Q: What surface does the binder cover? It is a nanobody, and its target is a bacterial HicB family antitoxin from a type II toxin-antitoxin system.

Target sequence: MTTKSRPKSLRLTAEVWKEGSMYTAYCRELDLASCGRTIEEAWNNLREVFQIFLKETSQKGTLKELLAEAGLMDQGDRIGRPEHFIGHLELPLPS

Starting nanobody: EVQLVESGGGLVQPGGSLRLSCAASGYTFELYAQGWYRQAPGKGREFVAAIYPGGTTDYADSVKGRFTISRDNSKNTVYLQMNSLRAEDTAVYYCAAHRLGRNGERYWGQGTQVTVSS

A model of the two together, with the target as the first chain:
Amino acid sequence: MTTKSRPKSLRLTAEVWKEGSMYTAYCRELDLASCGRTIEEAWNNLREVFQIFLKETSQKGTLKELLAEAGLMDQGDRIGRPEHFIGHLELPLPS
Amino acid sequence: EVQLVESGGGLVQPGGSLRLSCAASGYTFELYAQGWYRQAPGKGREFVAAIYPGGTTDYADSVKGRFTISRDNSKNTVYLQMNSLRAEDTAVYYCAAHRLGRNGERYWGQGTQVTVSS
Repeated sequence: MTTKSRPKSLRLTAEVWKEGSMYTAYCRELDLASCGRTIEEAWNNLREVFQIFLKETSQKGTLKELLAEAGLMDQGDRIGRPEHFIGHLELPLPS
Repeated sequence: EVQLVESGGGLVQPGGSLRLSCAASGYTFELYAQGWYRQAPGKGREFVAAIYPGGTTDYADSVKGRFTISRDNSKNTVYLQMNSLRAEDTAVYYCAAHRLGRNGERYWGQGTQVTVSS
């Protein structure tokens, strides 16, 4: 039907936690972070960090290698970590 | 080679104003947090202000409402507008750049003297 492919996208993991009066947003795959006064602000600031990183590494010709080193694989319509599950384990402390 | 070059320091009377500049080169300016620190004689270096990727700012309590950090990405330059200066603001002011993350690097300028005296 259509010959137009979808743009490829990059799927990354972000964690957000509070440190004092600020929130830190962190991406483990690329070791990139930012912060904000709210969760939403920290998240959006990290998205901007990603955009800057992608622009710079693409211009340098290093993007593909850096994504591969981070374990991010071509999965068709996106690049991401295959079969990636995130959860919390709760374990008792020793007495 | 990373370089951070501060300018704009000087002697000013209490209640006066100064604008510090820091011209940056050798790294991707917008990816780094930019900041100002200061060191008075005989004291440790203390945080003054930071601007993070995305534009969020943070200030030490002692300067809130008097100092404003800003940046111009087209000039790779970060600024500190210092108003209502007090004698306790006298210090060498250092520009800093920090790529946030677990393994991010931090760079420092050589400093510019600010002296608040009548």

A: It covers a stretch of strand and the neighbouring helix. CDR1 lies on the helix, CDR3 runs along the strand, and CDR2 spans both. Numbering is sequential along each chain, with no antibody scheme. Every structure and outcome here is computed, and none is measured.

Q: Each candidate changes the parent sequence, meaning the best nanobody so far. Could G101K, in CDR3, boost affinity?

A: No, it likely reduces binding sharply. The binder's Gly101 only grazes the target's Tyr26, Asp31 and Ala33, and the lysine version has no reliable placement. The loop may need glycine's small size or flexibility.

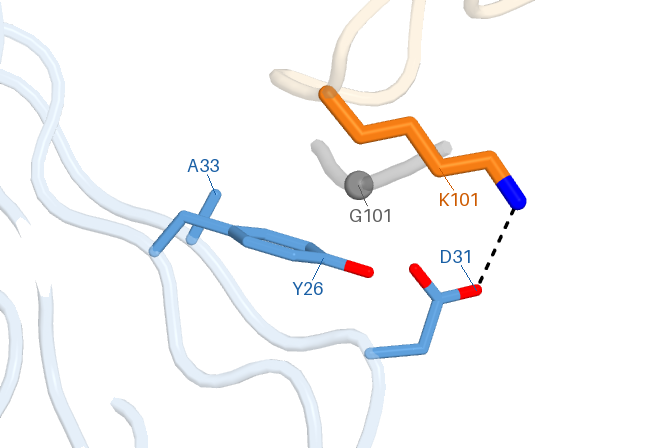
G101K beside Tyr26, Asp31 and Ala33, with the old side chain gray, the new one orange and target residues blue. The close-ups each come from a single predicted structure, whose polar contacts are dashed; the text goes by what most predictions agree on, which may be fewer bonds.

Q: How does G54K, in CDR2, alter recognition of the target?

A: Predicted recognition worsens greatly. The binder's Gly54 skims Asn45 and Glu48 on the target helix. Lysine could in principle pair with that glutamate, but no clear binding mode emerges, perhaps for lack of room.

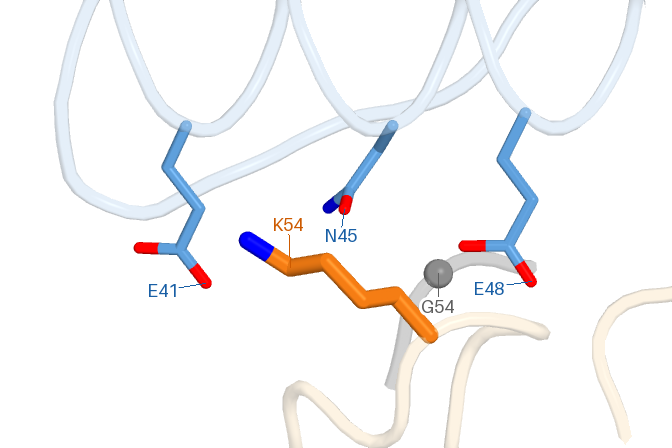
G54K laid onto the parent's pose, near the target's Glu41, Asn45 and Glu48.

Q: How does Y52E/R102Y stack up against the parent sequence?

A: Far behind in predicted binding. In CDR2, Tyr52 rests on the target's Met22 and Cys35, while the backbone of Arg102 in CDR3 hydrogen-bonds to the target's Asp31. The candidate's position is uncertain. Glutamate seems ill suited to that nonpolar patch, though either change could be responsible.

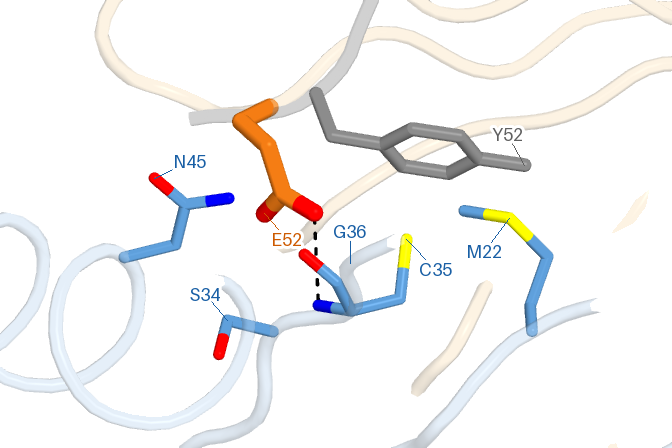
Y52E with the target's Met22, Ser34, Cys35, Gly36 and Asn45.

Q: Could E30S, in CDR1, cost the binder some grip?

A: Yes, the modelled grip loosens greatly. The binder's Glu30 leans on the target's Ile52, and with serine the complex is poorly defined. Serine may be too short to supply that contact.

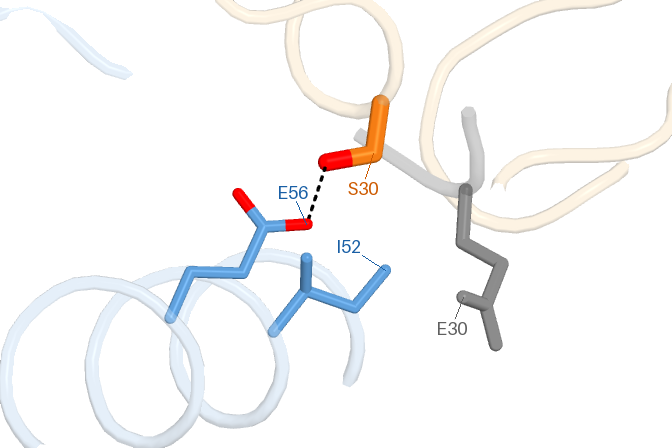
E30S near the target's Ile52 and Glu56.

Q: Does T56V/R106E reduce affinity?

A: Yes, it is predicted to, and no dependable pose remains. In CDR2, Thr56 nestles against the target's Gly36 and Glu41 and hydrogen-bonds to Glu41 and Asn45. Valine has a similar shape but no hydroxyl. Arg106, in CDR3, has no lasting target contact, yet its charge reversal could also matter.

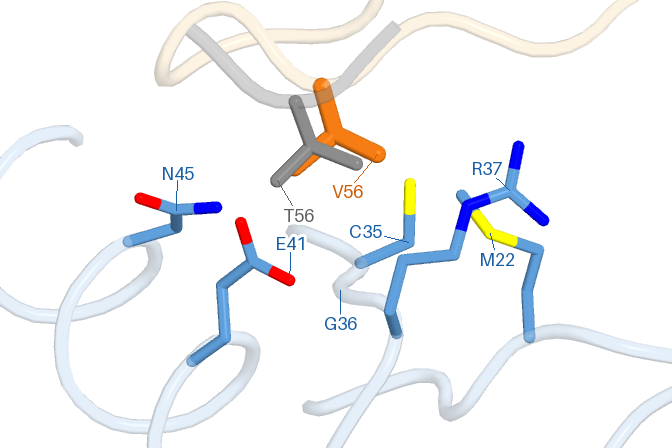
T56V among the target's Met22, Cys35, Gly36, Arg37, Glu41 and Asn45.

Q: Would the binder bind better or worse after Y52V/P53Y?

A: Much worse, by prediction, with no settled placement. Valine shrinks the side chain covering the target's Met22 and Cys35. Tyrosine replaces CDR2's compact Pro53, which touches the target's Val49 and hydrogen-bonds through its backbone to Ser34. Lost packing and added bulk are both plausible causes.

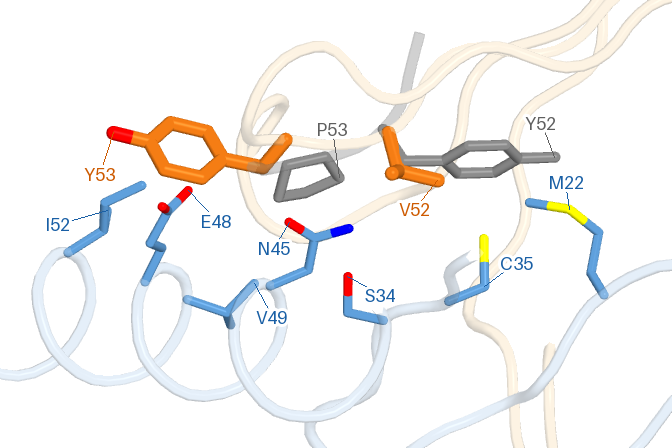
Y52V/P53Y with target residues including Met22, Ser34, Cys35 and Val49.

Q: Could G54L/R102P/N103S boost binding?

A: No, it likely reduces it heavily, leaving the pose unresolved. Leucine adds bulk beside the target helix, while the other changes alter two CDR3 residues whose backbones bond to the target's Asp31. Their separate effects are unknown.

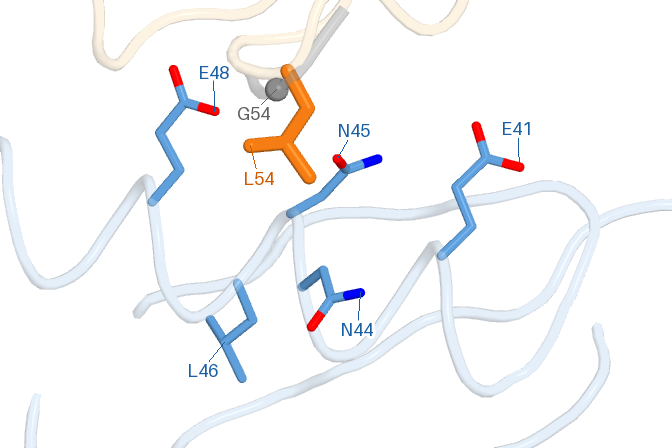
G54L laid onto the parent's pose, near the target's Glu41, Asn45 and Glu48.

Q: How does T56Y alter recognition?

A: It worsens greatly in the prediction, which finds no convincing arrangement. Tyrosine keeps a hydroxyl, but at the end of a large ring, probably too far out to reproduce threonine's bonds to the target's Glu41 and Asn45.

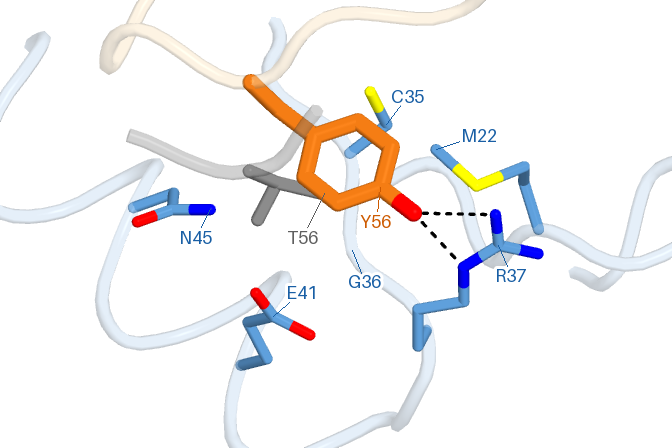
T56Y with target residues including Gly36, Glu41 and Asn45.

Q: How does N103V stack up against the parent sequence?

A: Far behind in computed binding, with its docking in doubt. The binder's Asn103 bonds to the target's Asp31 through its backbone, which valine also has, so the contacts do not explain the loss. Branching near the backbone might distort the loop.

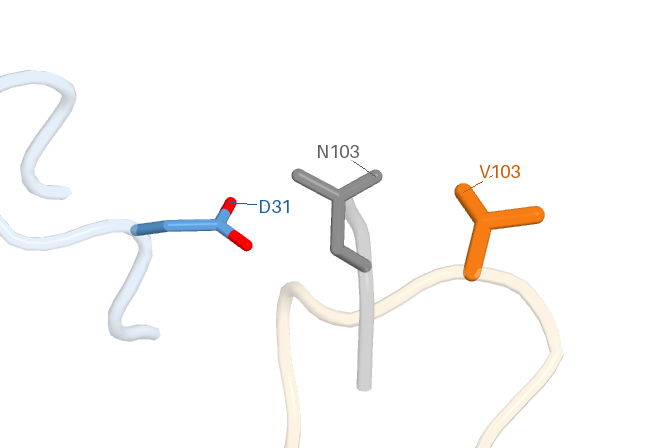
N103V laid onto the parent's pose, beside the target's Asp31.

Q: Could L31K/T57V/G101P cost some grip?

A: Yes, the predicted grip loosens greatly and no pose is trustworthy. Lysine brings charge to where CDR1's Leu31 meets the target's nonpolar Val49 and Ile52. Valine replaces CDR2's Thr57, whose backbone bonds to the target's Arg37, and proline stiffens CDR3. Any of these could contribute.

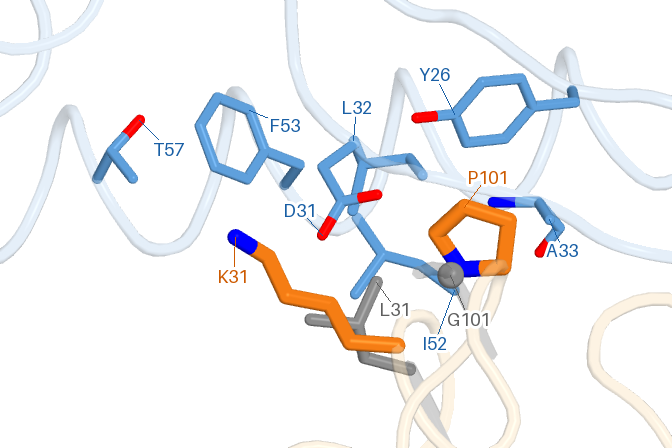
L31K/G101P laid onto the parent's pose, with target residues including Tyr26, Asp31, Ile52 and Phe53.

Q: Does G54S/N103S/G104D reduce affinity?

A: Yes, steeply in the prediction, and the binding mode is unclear. Two binder glycines gain side chains, and Asn103, bonded to the target's Asp31, shortens. Gly104 brushes that same aspartate, so a new acid there might be repelled, but the cause is not isolated.

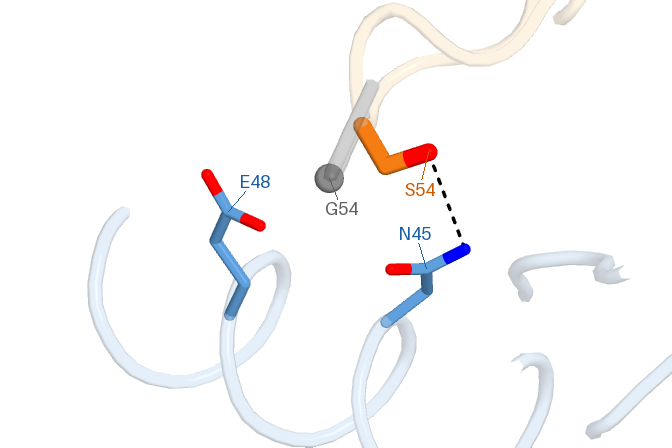
G54S beside the target's Asn45 and Glu48.

Q: Would binding be better or worse after T56S?

A: Much worse, the modelling suggests, with no firm placement. Serine keeps the hydroxyl that could bond to the target's Glu41 and Asn45 but drops the methyl. Taken with valine and tyrosine, this suggests the site wants both threonine's compact branched shape and its hydroxyl.

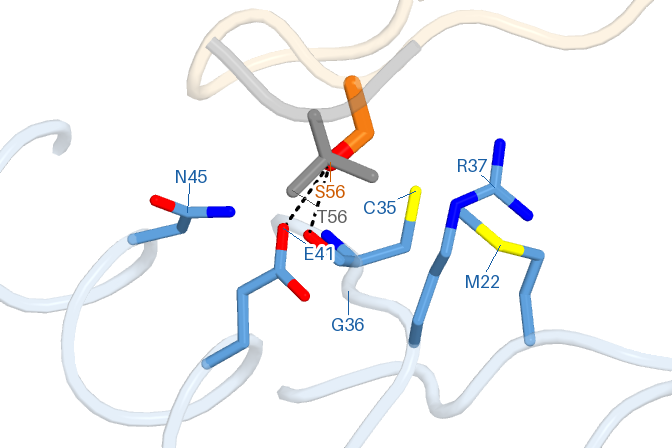
T56S with target residues including Gly36, Glu41 and Asn45.

Q: Could R99Y, in CDR3, boost binding?

A: Yes, it likely does. The binder's Arg99 forms a salt bridge with the target's Asp31 and a hydrogen bond to its backbone. Tyrosine keeps only the hydrogen bond, and the binder's Asn103 also loses its bond to Asp31. These contacts do not explain the gain, though a rigid ring may steady the loop. This candidate becomes the parent sequence.

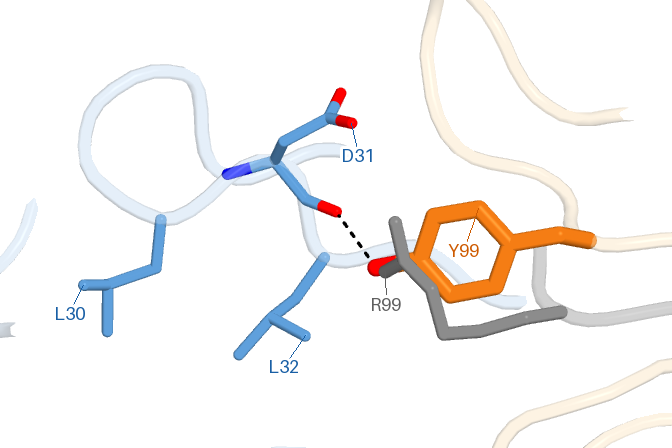
R99Y beside the target's Leu30, Asp31 and Leu32.

Q: How does T28V/L31M, in CDR1, alter recognition?

A: Predicted recognition improves. Valine rests against the target's Glu56, as threonine does. Where leucine touches the target's Val49 and Ile52, methionine touches Ile52 and Phe53. Its flexible nonpolar chain may suit this helix face, though the credit cannot be divided. Both changes carry forward.

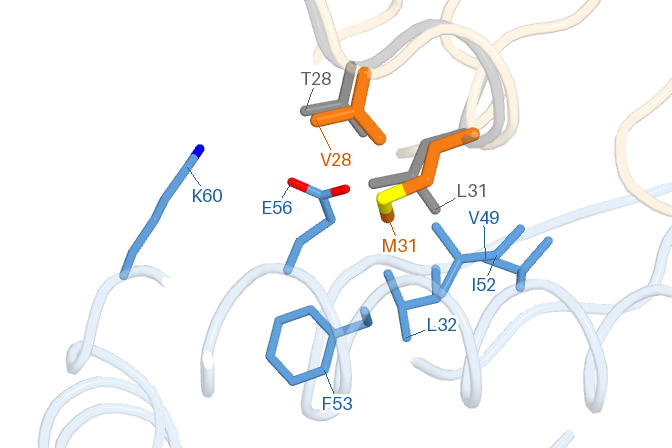
T28V/L31M with target residues including Val49, Ile52, Phe53 and Glu56.

Q: How does E30M stack up against this parent sequence?

A: Behind it in predicted binding. Methionine lies against the target's Ile52 just as glutamate does, so the contacts offer no explanation. Considering serine too, both length and charge may count here. The binder keeps Glu30.

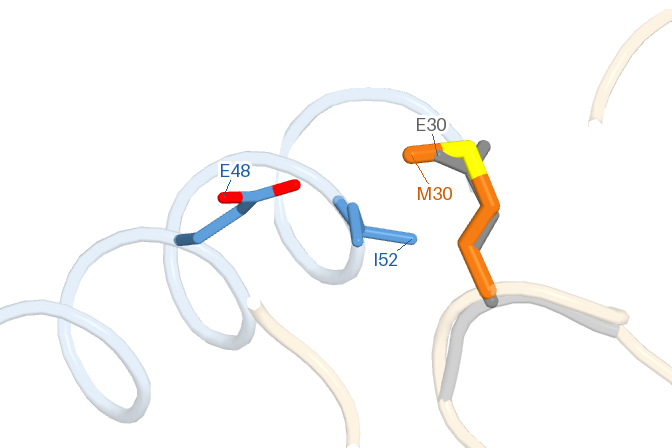
E30M near the target's Glu48 and Ile52.

Q: Could P53F/G54S/D58Y, all in CDR2, cost some grip?

A: Yes, the computed grip weakens greatly and the pose becomes uncertain. All three side chains grow: at Pro53 by the target's Ser34 and Val49, at Gly54 by its helix, and at Asp58, which just reaches its Met22. Crowding is plausible, but no single change can be blamed.

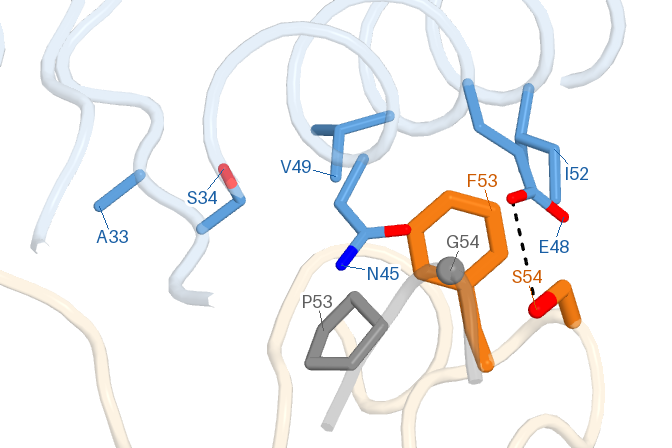
P53F/G54S with target residues including Ser34, Asn45, Glu48 and Val49.

Q: Does L100M/R102E/N103K, in CDR3, reduce affinity?

A: No, it is predicted to raise it. Leu100 in this parent contacts the target's Ser34, whereas methionine spans Ala33, Ser34 and Cys35. Arg102 sits near the target's likewise positive Arg28; glutamate removes that pairing, lies against Tyr26 and keeps the backbone bond to Asp31. Lys103 regains a backbone bond to Asp31, which asparagine now only grazes. Wider packing and less repulsion may both help, and the three carry forward together.

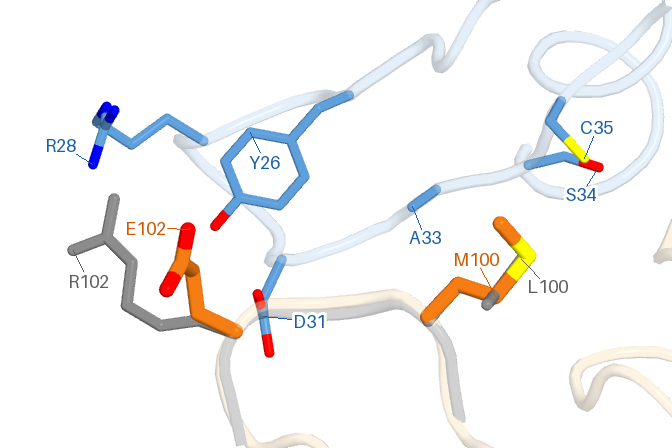
L100M/R102E with the target's Tyr26, Arg28, Asp31, Ala33, Ser34 and Cys35.

Q: Would binding be better or worse after E102P?

A: Much worse, according to the prediction. Proline still touches the target's Tyr26, but the backbone bonds to Asp31 from binder positions 102 and 103 both vanish. Proline has no amide hydrogen to donate and restricts the backbone, which probably unsettles its neighbour too. Glu102 stays.

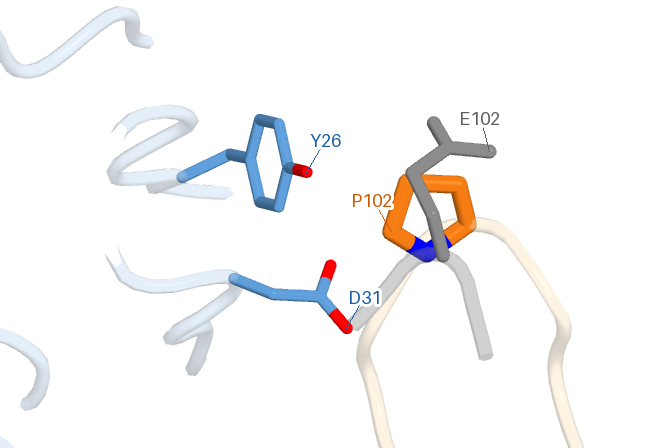
E102P beside the target's Tyr26 and Asp31.

Q: Which design is best overall?

A: The one carrying T28V/L31M/R99Y/L100M/R102E/N103K. It is predicted to bind far better than the start, with a confidently modelled interface.

Final nanobody: EVQLVESGGGLVQPGGSLRLSCAASGYVFEMYAQGWYRQAPGKGREFVAAIYPGGTTDYADSVKGRFTISRDNSKNTVYLQMNSLRAEDTAVYYCAAHYMGEKGERYWGQGTQVTVSS

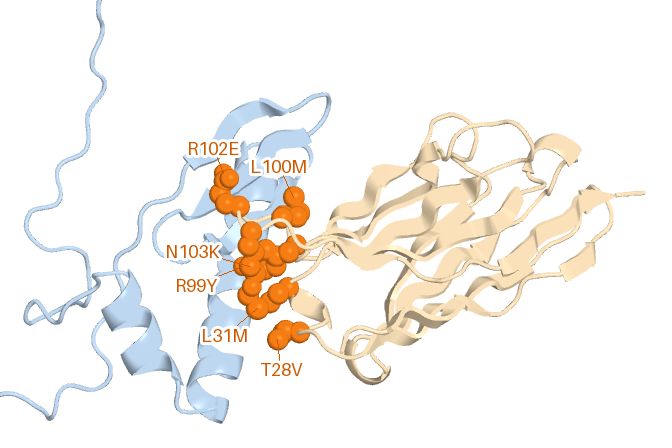
The final complex, with the target pale blue, the binder pale orange and side chains that differ from the start as orange spheres.

Q: What does this target want from a binder?

A: In CDR1, the predictions favor nonpolar Val28 and Met31, introduced together, against the target's Glu56, Ile52 and Phe53. They also favor Glu30 on Ile52, despite the target's nearby Glu48.

In CDR2, they favor the starting residues: aromatic Tyr52 over the target's Met22 and Cys35, compact Pro53 by Ser34 and Val49, Gly54 against the helix, and Thr56 bonding to Glu41 and Asn45. The evidence for Tyr52 and Pro53 comes only from combined changes.

In CDR3, they favor Tyr99 at the target's Asp31, even at the cost of a salt bridge, and glycine at 101. As a group, they favor flexible Met100 along the target strand, with Glu102 and Lys103 offering backbone bonds to Asp31.

They argue against lysine at binder positions 54 and 101, serine or methionine at 30, replacing Thr56, valine at 103 and proline at 102.